A tryptophan sits amid a largely nonpolar patch on this target, a glutaredoxin from Alphaproteobacteria. Our binder is a helical minibinder of 79 residues. All structures and binding outcomes here come from computation rather than measurement.

Target sequence: MEIDIYTSPLCGFCTIAKNLLIKKGVDFNEFDVLKDPSLKPIMVERANGAKTVPQIFINEQHIGGWEQLFGLDQIGKLDEILIKK

Starting binder: GDEEEDEDDLKEEFEELMAELKKLINRYKDKLSDEMLAFVEEFLDKAEEYAKQGDYKFAIKMLKFFIDFMEEMMEEMED

Modelled complex:
């Protein structure tokens, strides 16, 4: 299981996205695009052109931002994704 | 039918949660940064957009999540 989240400082939606993952009891890798600007073009390419943070990836699948992550959780799909190997 | 009754109940619940969240924000306004206040406003705008599209169920879930988030954050500040 590999969970990657791209963030920046003072990003409210990044904060609540991390809060949701923490409540699920999962570990994640955080990539701060302001601290390391070389991460921004990597995020954009992985996210098929999306330029805003947060961007969440689970086992290389692009989930999207907080709204997409939260939406999956509300329909029960996130738990299913998180218990896959 | 049942969906019409559910929608009326959902609209009332959304409005109640929105009012509750606004009271919470106002109570802690002096402890919130300008960045957090801007984020709160953006979040509420998104929830209202879902409600305007008729998706009150998702908007309500957003507000309940955010109220819990705000309450947890305020508890950490009261240390």
């Amino acid at each position: 299981m590999e969970i990657d989240i791209y963030t920046s400082p003072l990003c409210g939606f990044c904060t609540i996205a991390k809060n949701l993952l923490i409540k699920k009891g999962v570990d994640f890798n955080e990539f701060d695009v302001l601290k390391d600007p070389s991460l921004k073009p990597i995020m954009v390419e992985r996210a098929n052109g999306a330029k805003t943070v947060p961007q969440i990836f689970i086992n290389e699948q692009h989930i999207g931002g907080w709204e997409q992550l939260f939406g999956l959780d509300q329909i029960g799909k996130l738990d299913e994704i998180l218990i896959k190997k | 039918g049942d969906e019409e009754e559910d929608e009326d109940d959902l609209k009332e619940e959304f409005e109640e949660l929105m009012a509750e969240l606004k009271k919470l924000i106002n109570r802690y306004k002096d402890k919130l940064s300008d960045e957090m206040l801007a984020f709160v406003e953006e979040f509420l705008d998104k929830a209202e957009e879902y409600a305007k599209q008729g998706d009150y169920k998702f908007a309500i879930k957003m507000l309940k999540f955010f109220i819990d988030f705000m309450e947890e954050m305020m508890e950490e500040m009261e240390d």

That tryptophan is the target's W66, accompanied by F13, I16, F70 and the acidic E67. The binder faces them with its second and third helices. Each design is compared with the parent, the best binder so far, initially the starting sequence. Substitutions always belong to the binder, and the residues they contact to the target.

Design 1 combines F39M, Y50H and K57R. F39 rests on target G12, F13 and I16, Y50 hydrogen-bonds to E67, and K57 has no lasting contact. Predicted affinity falls. M39 and H50 keep the same partners and R57 stays free, but binder F43 loses I16 and K46 stops packing against E67. Methionine may fill the ring's space less well, though its effect is not isolated.

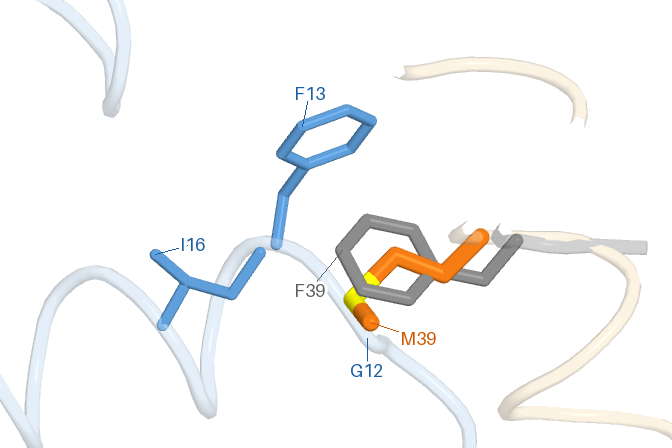
F39M beside target G12, F13 and I16, with the old side chain gray, the new one orange and target residues blue. Only one of the repeated predictions is pictured each time, with dashes for its possible hydrogen bonds; a bond that most other predictions lack is treated as absent in the text.

Design 2 makes F39L and F69V, replacing the rings that cover target G12, F13 and I16, and T15, I16 and N19, respectively. Incorporating them is predicted to reduce affinity sharply. No reliable bound arrangement emerges. Both replacements are smaller, so I16 may be left poorly covered.

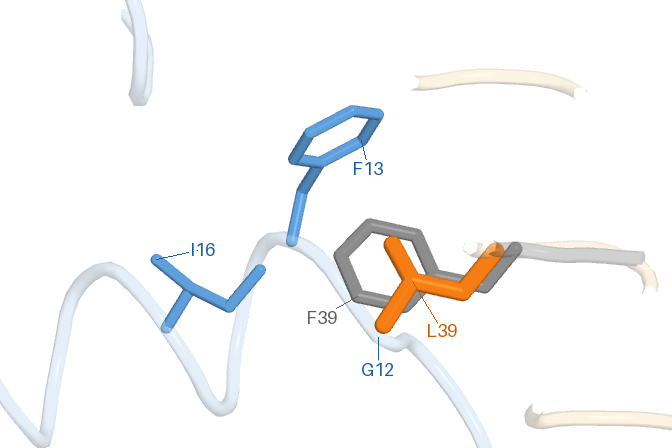
F39L with target G12, F13 and I16.

Design 3 pairs M62L with F66M. Binder M62 lies against target W66 and F70, while binder F66 only grazes I16. When these enter the parent, modelled binding is greatly weakened. The complex is too uncertain to read, but branched leucine may fit less easily than flexible methionine.

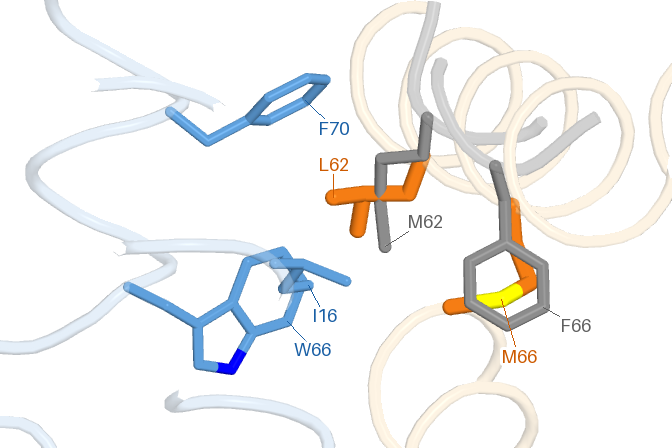
M62L and F66M near target I16, W66 and F70.

Design 4 carries F58W, F66W and E72Y. F58 contacts target F70 and G71, binder F66 brushes I16, and E72 forms a salt bridge with K23. Against the parent, it is predicted to lose heavily. Its placement is unresolved. Tyrosine cannot keep the salt bridge, and the tryptophans may cause crowding.

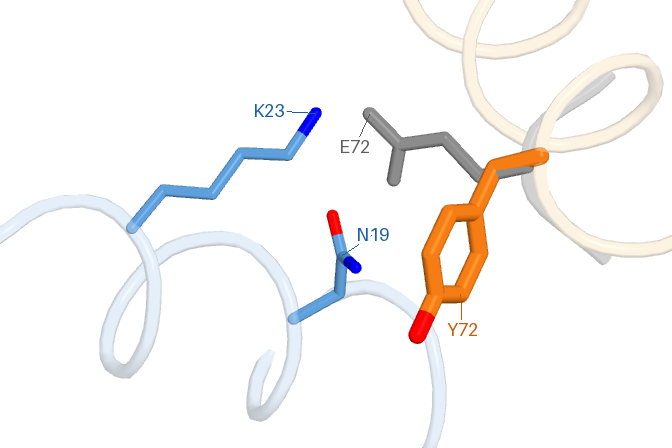
E72Y near target N19 and K23, with the variant laid onto the parent's pose.

Design 5 introduces E35K, F39Y and M62I, where the parent touches target L10, the G12/F13/I16 patch, and W66 and F70, respectively. This binder is expected to engage far less tightly. Without a dependable pose, we cannot separate the charge reversal, the added hydroxyl and the new branching.

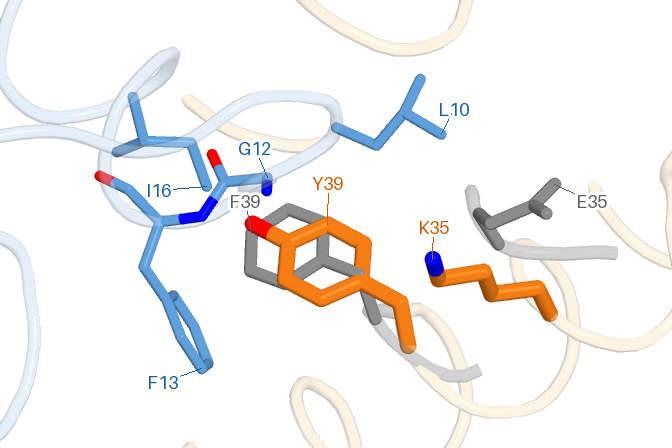
F39Y and E35K with target L10, G12, F13 and I16.

Design 6 joins F39I to Y50K, changing the ring on target G12, F13 and I16 and the hydrogen bond to E67. Computed binding drops steeply. K50 gains a salt bridge with E67, but I39 reaches only G12, and binder M62 loses W66. The new charge pair apparently cannot repay the lost nonpolar packing.

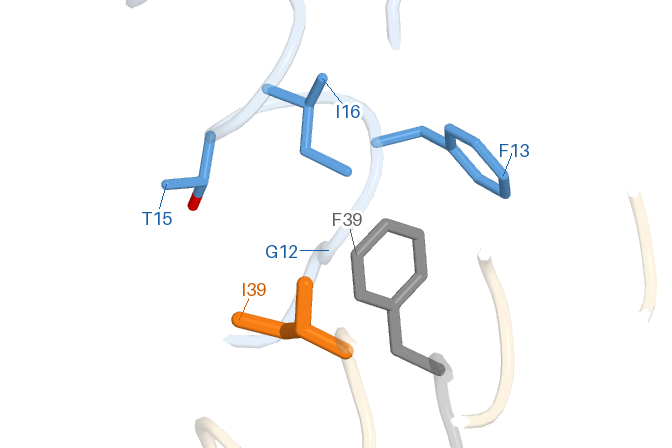
F39I alongside target G12, F13, T15 and I16.

Design 7 has E42F and F43V. E42 leans on target F13, and F43 spans F13, I16 and W66. Predicted affinity is much reduced. No trustworthy complex results. Valine is probably too short to span that surface, and a ring next door evidently offers no rescue.

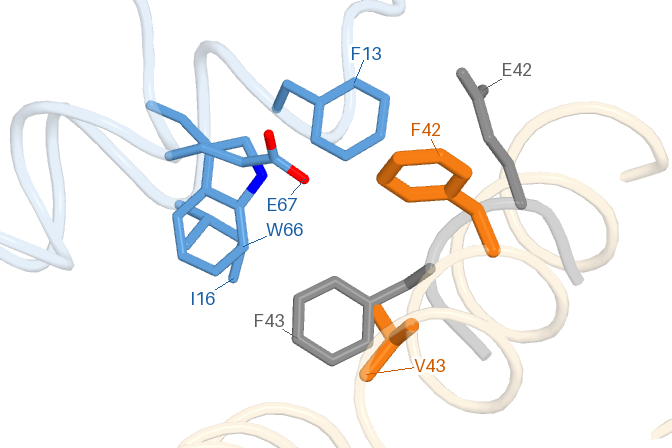
F43V and E42F near target F13, I16, W66 and E67.

Design 8 uses M62Y and F69Y. M62 meets target W66 and F70, and F69 meets T15, I16 and N19. Incorporating the tyrosines should lower affinity, according to the model. Y62 keeps its partners and hydrogen-bonds to W66, but binder F43 loses W66 and Y69 loses T15. The bulkier residue at 62 may displace a useful neighbor.

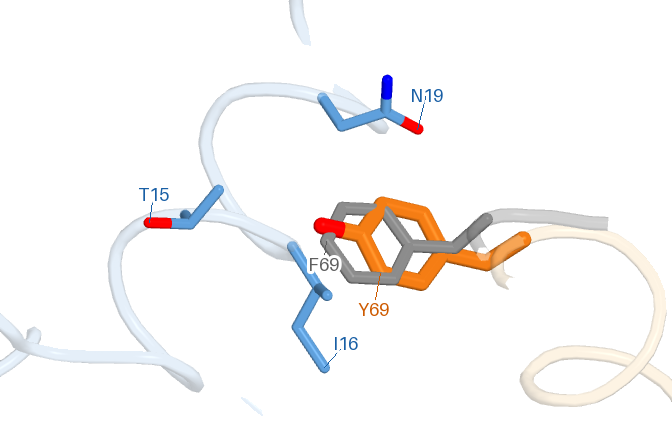
F69Y with target T15, I16 and N19.

Design 9 combines F39K, K46L and K61R. F39 covers target G12, F13 and I16, K46 touches F13 and pairs with E67, and K61 lies along F70 and Q74. With these in the parent, predicted binding weakens severely. The pose is uncertain, but putting charge on a nonpolar patch while removing a salt bridge is plausibly costly.

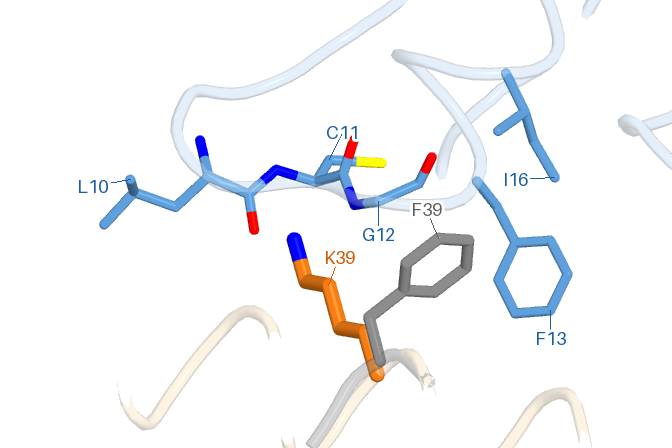
F39K near target G12, F13 and I16, with the variant superimposed on the parent's pose.

Design 10 makes F39Y, E42R and K61A. F39 and E42 share target F13, and K61 contacts F70 and Q74. Against the parent, it likely loses by a wide margin in computed binding. Again no firm placement emerges. Alanine gives up reach, and tyrosine's hydroxyl may be unwelcome on the nonpolar patch.

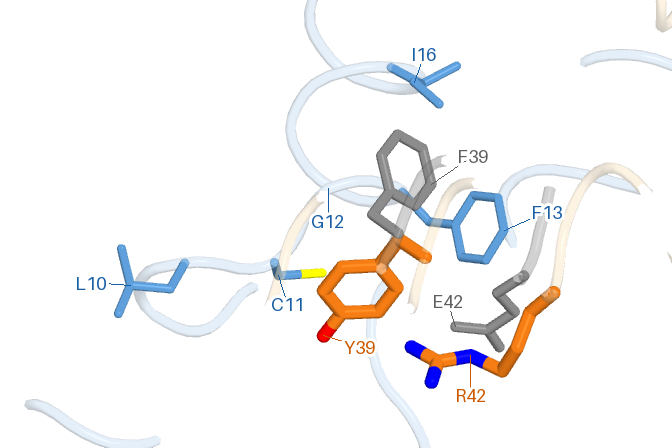
F39Y and E42R around target L10, G12, F13 and I16.

Design 11 pairs F39W with K46V, altering the cover over target G12, F13 and I16 and the salt bridge to E67. The resulting binder is predicted to hold much less tightly. W39 retains the old partners, whereas V46 loses F13 and scarcely reaches E67. That loss is a plausible cause, although tryptophan's bulk may contribute.

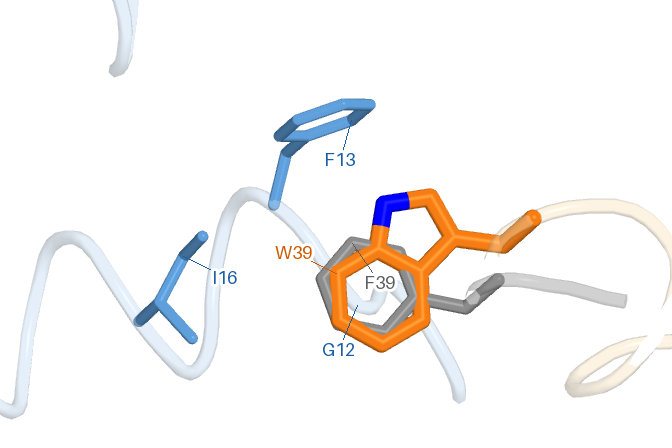
F39W against target G12, F13 and I16.

Design 12 carries F39M, K46R and Y50H. F39 and K46 both touch target F13, and K46 and Y50 both engage E67. Modelled binding declines. R46 and H50 preserve the polar links to E67, but M39 loses F13 and binder F69 loses T15. Suspicion again falls on the missing ring at 39.

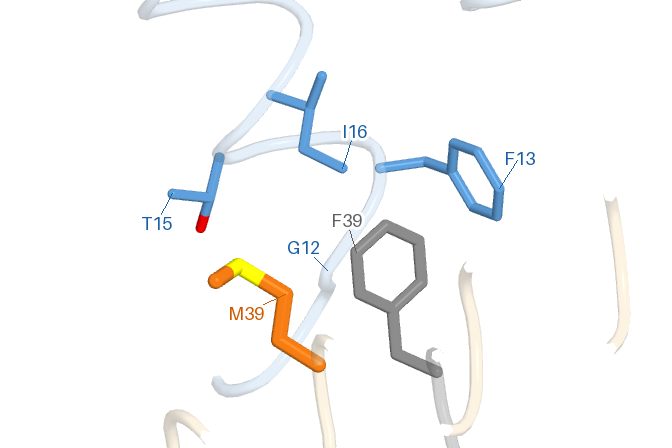
F39M with target G12, F13, T15 and I16.

Design 13 introduces E42N, F43L and F58M. E42 touches target F13, F43 bridges F13, I16 and W66, and F58 covers F70 and G71. Predicted affinity falls drastically. The model finds no convincing pose, perhaps because aromatic packing is removed from both helices at once.

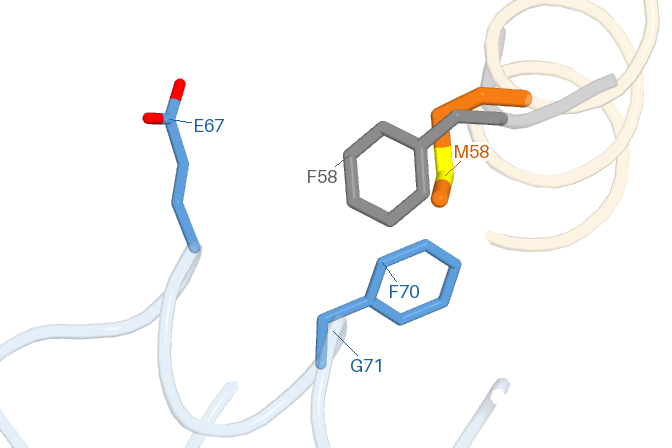
F58M near target E67, F70 and G71.

Design 14 combines A19R, K46R and Y50H. A19, in the first helix, has no persistent target contact, while K46 and Y50 engage E67. Incorporating these is predicted to boost affinity, and this becomes the parent. R46 keeps F13 and the E67 salt bridge, H50 both hydrogen-bonds to and packs against E67, and R19 stays off the interface. Design 12 shares K46R and Y50H, so the difference lies in keeping F39, adding R19, or both.

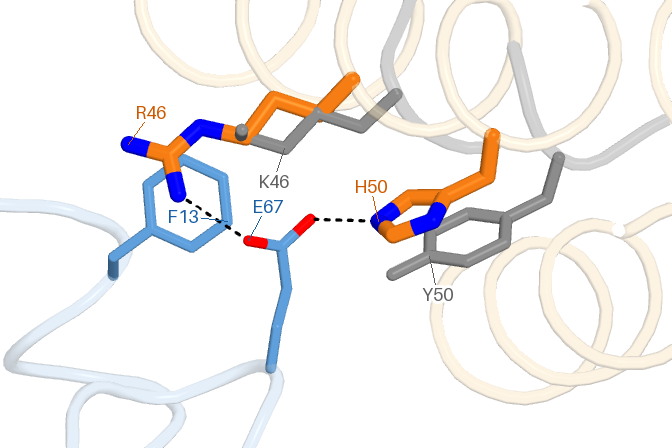
K46R and Y50H with target F13 and E67.

Design 15 adds R46Y and M62I to this new parent. R46 contacts target F13 and E67, and M62 contacts W66 and F70. Once they are introduced, computed binding is far weaker. Y46 hydrogen-bonds to W66 but abandons E67, and both I62 and binder F43 lose W66. Fresh contacts toward target N19 and L20 seemingly cannot compensate.

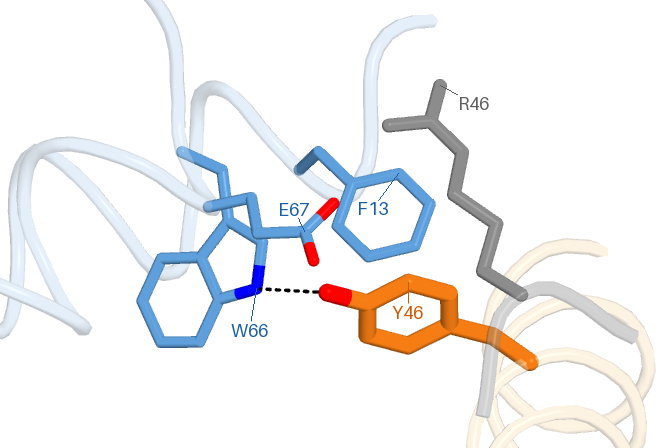
R46Y among target F13, W66 and E67.

Design 16 makes R46W and K61Q. R46 touches target F13 and pairs with E67, while K61 rests on F70 and Q74. Against the parent, it is expected to lose on binding. W46 hydrogen-bonds to E67 and packs against target W66, which binder F43 and F65 both relinquish. Q61 hydrogen-bonds to D73 and the backbone of F70. These gains probably fail to offset the lost salt bridge and disturbed packing.

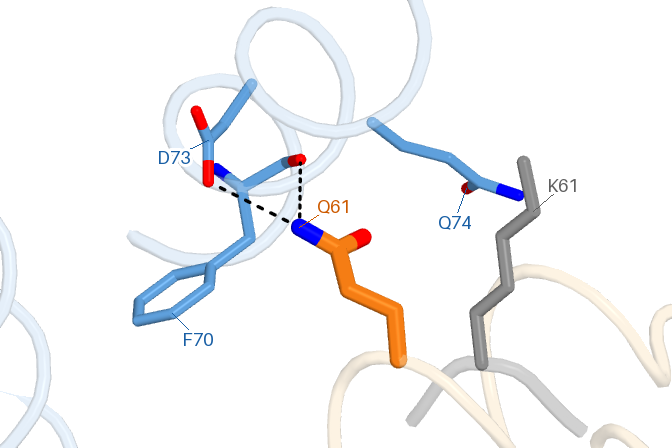
K61Q with target F70, D73 and Q74.

Design 17 pairs K61L with E78M. K61 lies on target F70 and Q74, and E78, in a loop, makes no stable contact. This binder is predicted to engage more tightly than the parent, and replaces it. L61 keeps the same partners, while M78 remains off the interface. Leucine may suit F70's ring better than a charged lysine does, though neither substitution is tested alone.

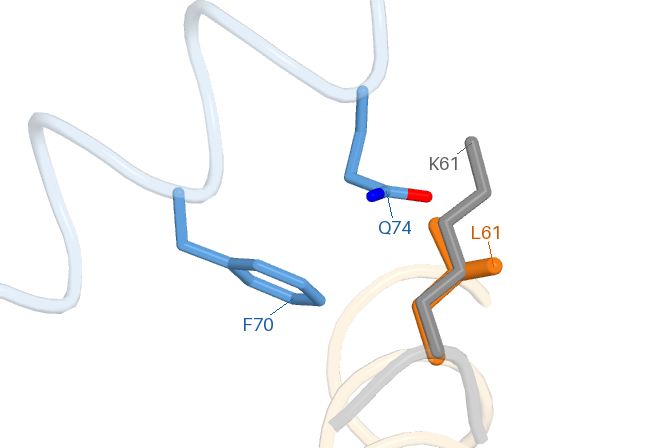
K61L against target F70 and Q74.

Design 17 is the best overall, carrying A19R, K46R, Y50H, K61L and E78M. It is predicted to bind better than the start, with a confidently modelled interface.

Final binder: GDEEEDEDDLKEEFEELMRELKKLINRYKDKLSDEMLAFVEEFLDRAEEHAKQGDYKFAILMLKFFIDFMEEMMEEMMD

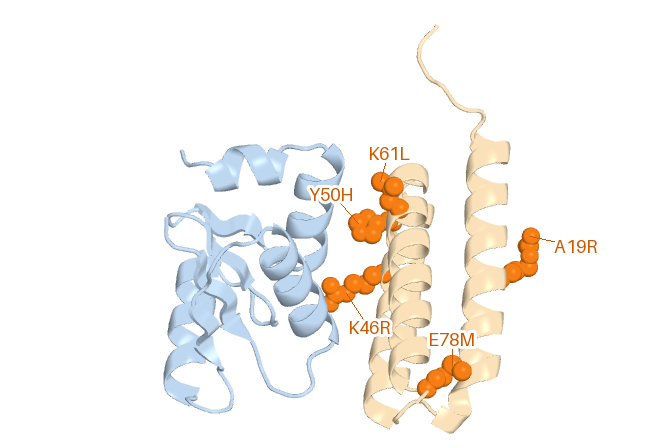
The final complex, with the target pale blue, the binder pale orange and side chains that differ from the start as orange spheres.

What, then, does this target want? The predictions favor phenylalanines at binder positions 39, 43, 58, 65 and 69, covering the target surface from G12, F13 and I16 across W66 to F70 and G71. They also favor flexible methionine at 62 against W66 and leucine at 61 against F70 and Q74. Target E67 is best served by arginine at 46, forming a salt bridge, and histidine at 50, offering a hydrogen bond.

Because substitutions come in groups, these preferences are inferences. Still, every design that replaces F39, shrinks F43, alters M62 or removes the positive charge at 46 fares worse in prediction. Avoid those moves, and be wary of any new hydrogen bond gained at the expense of packing on the target's W66.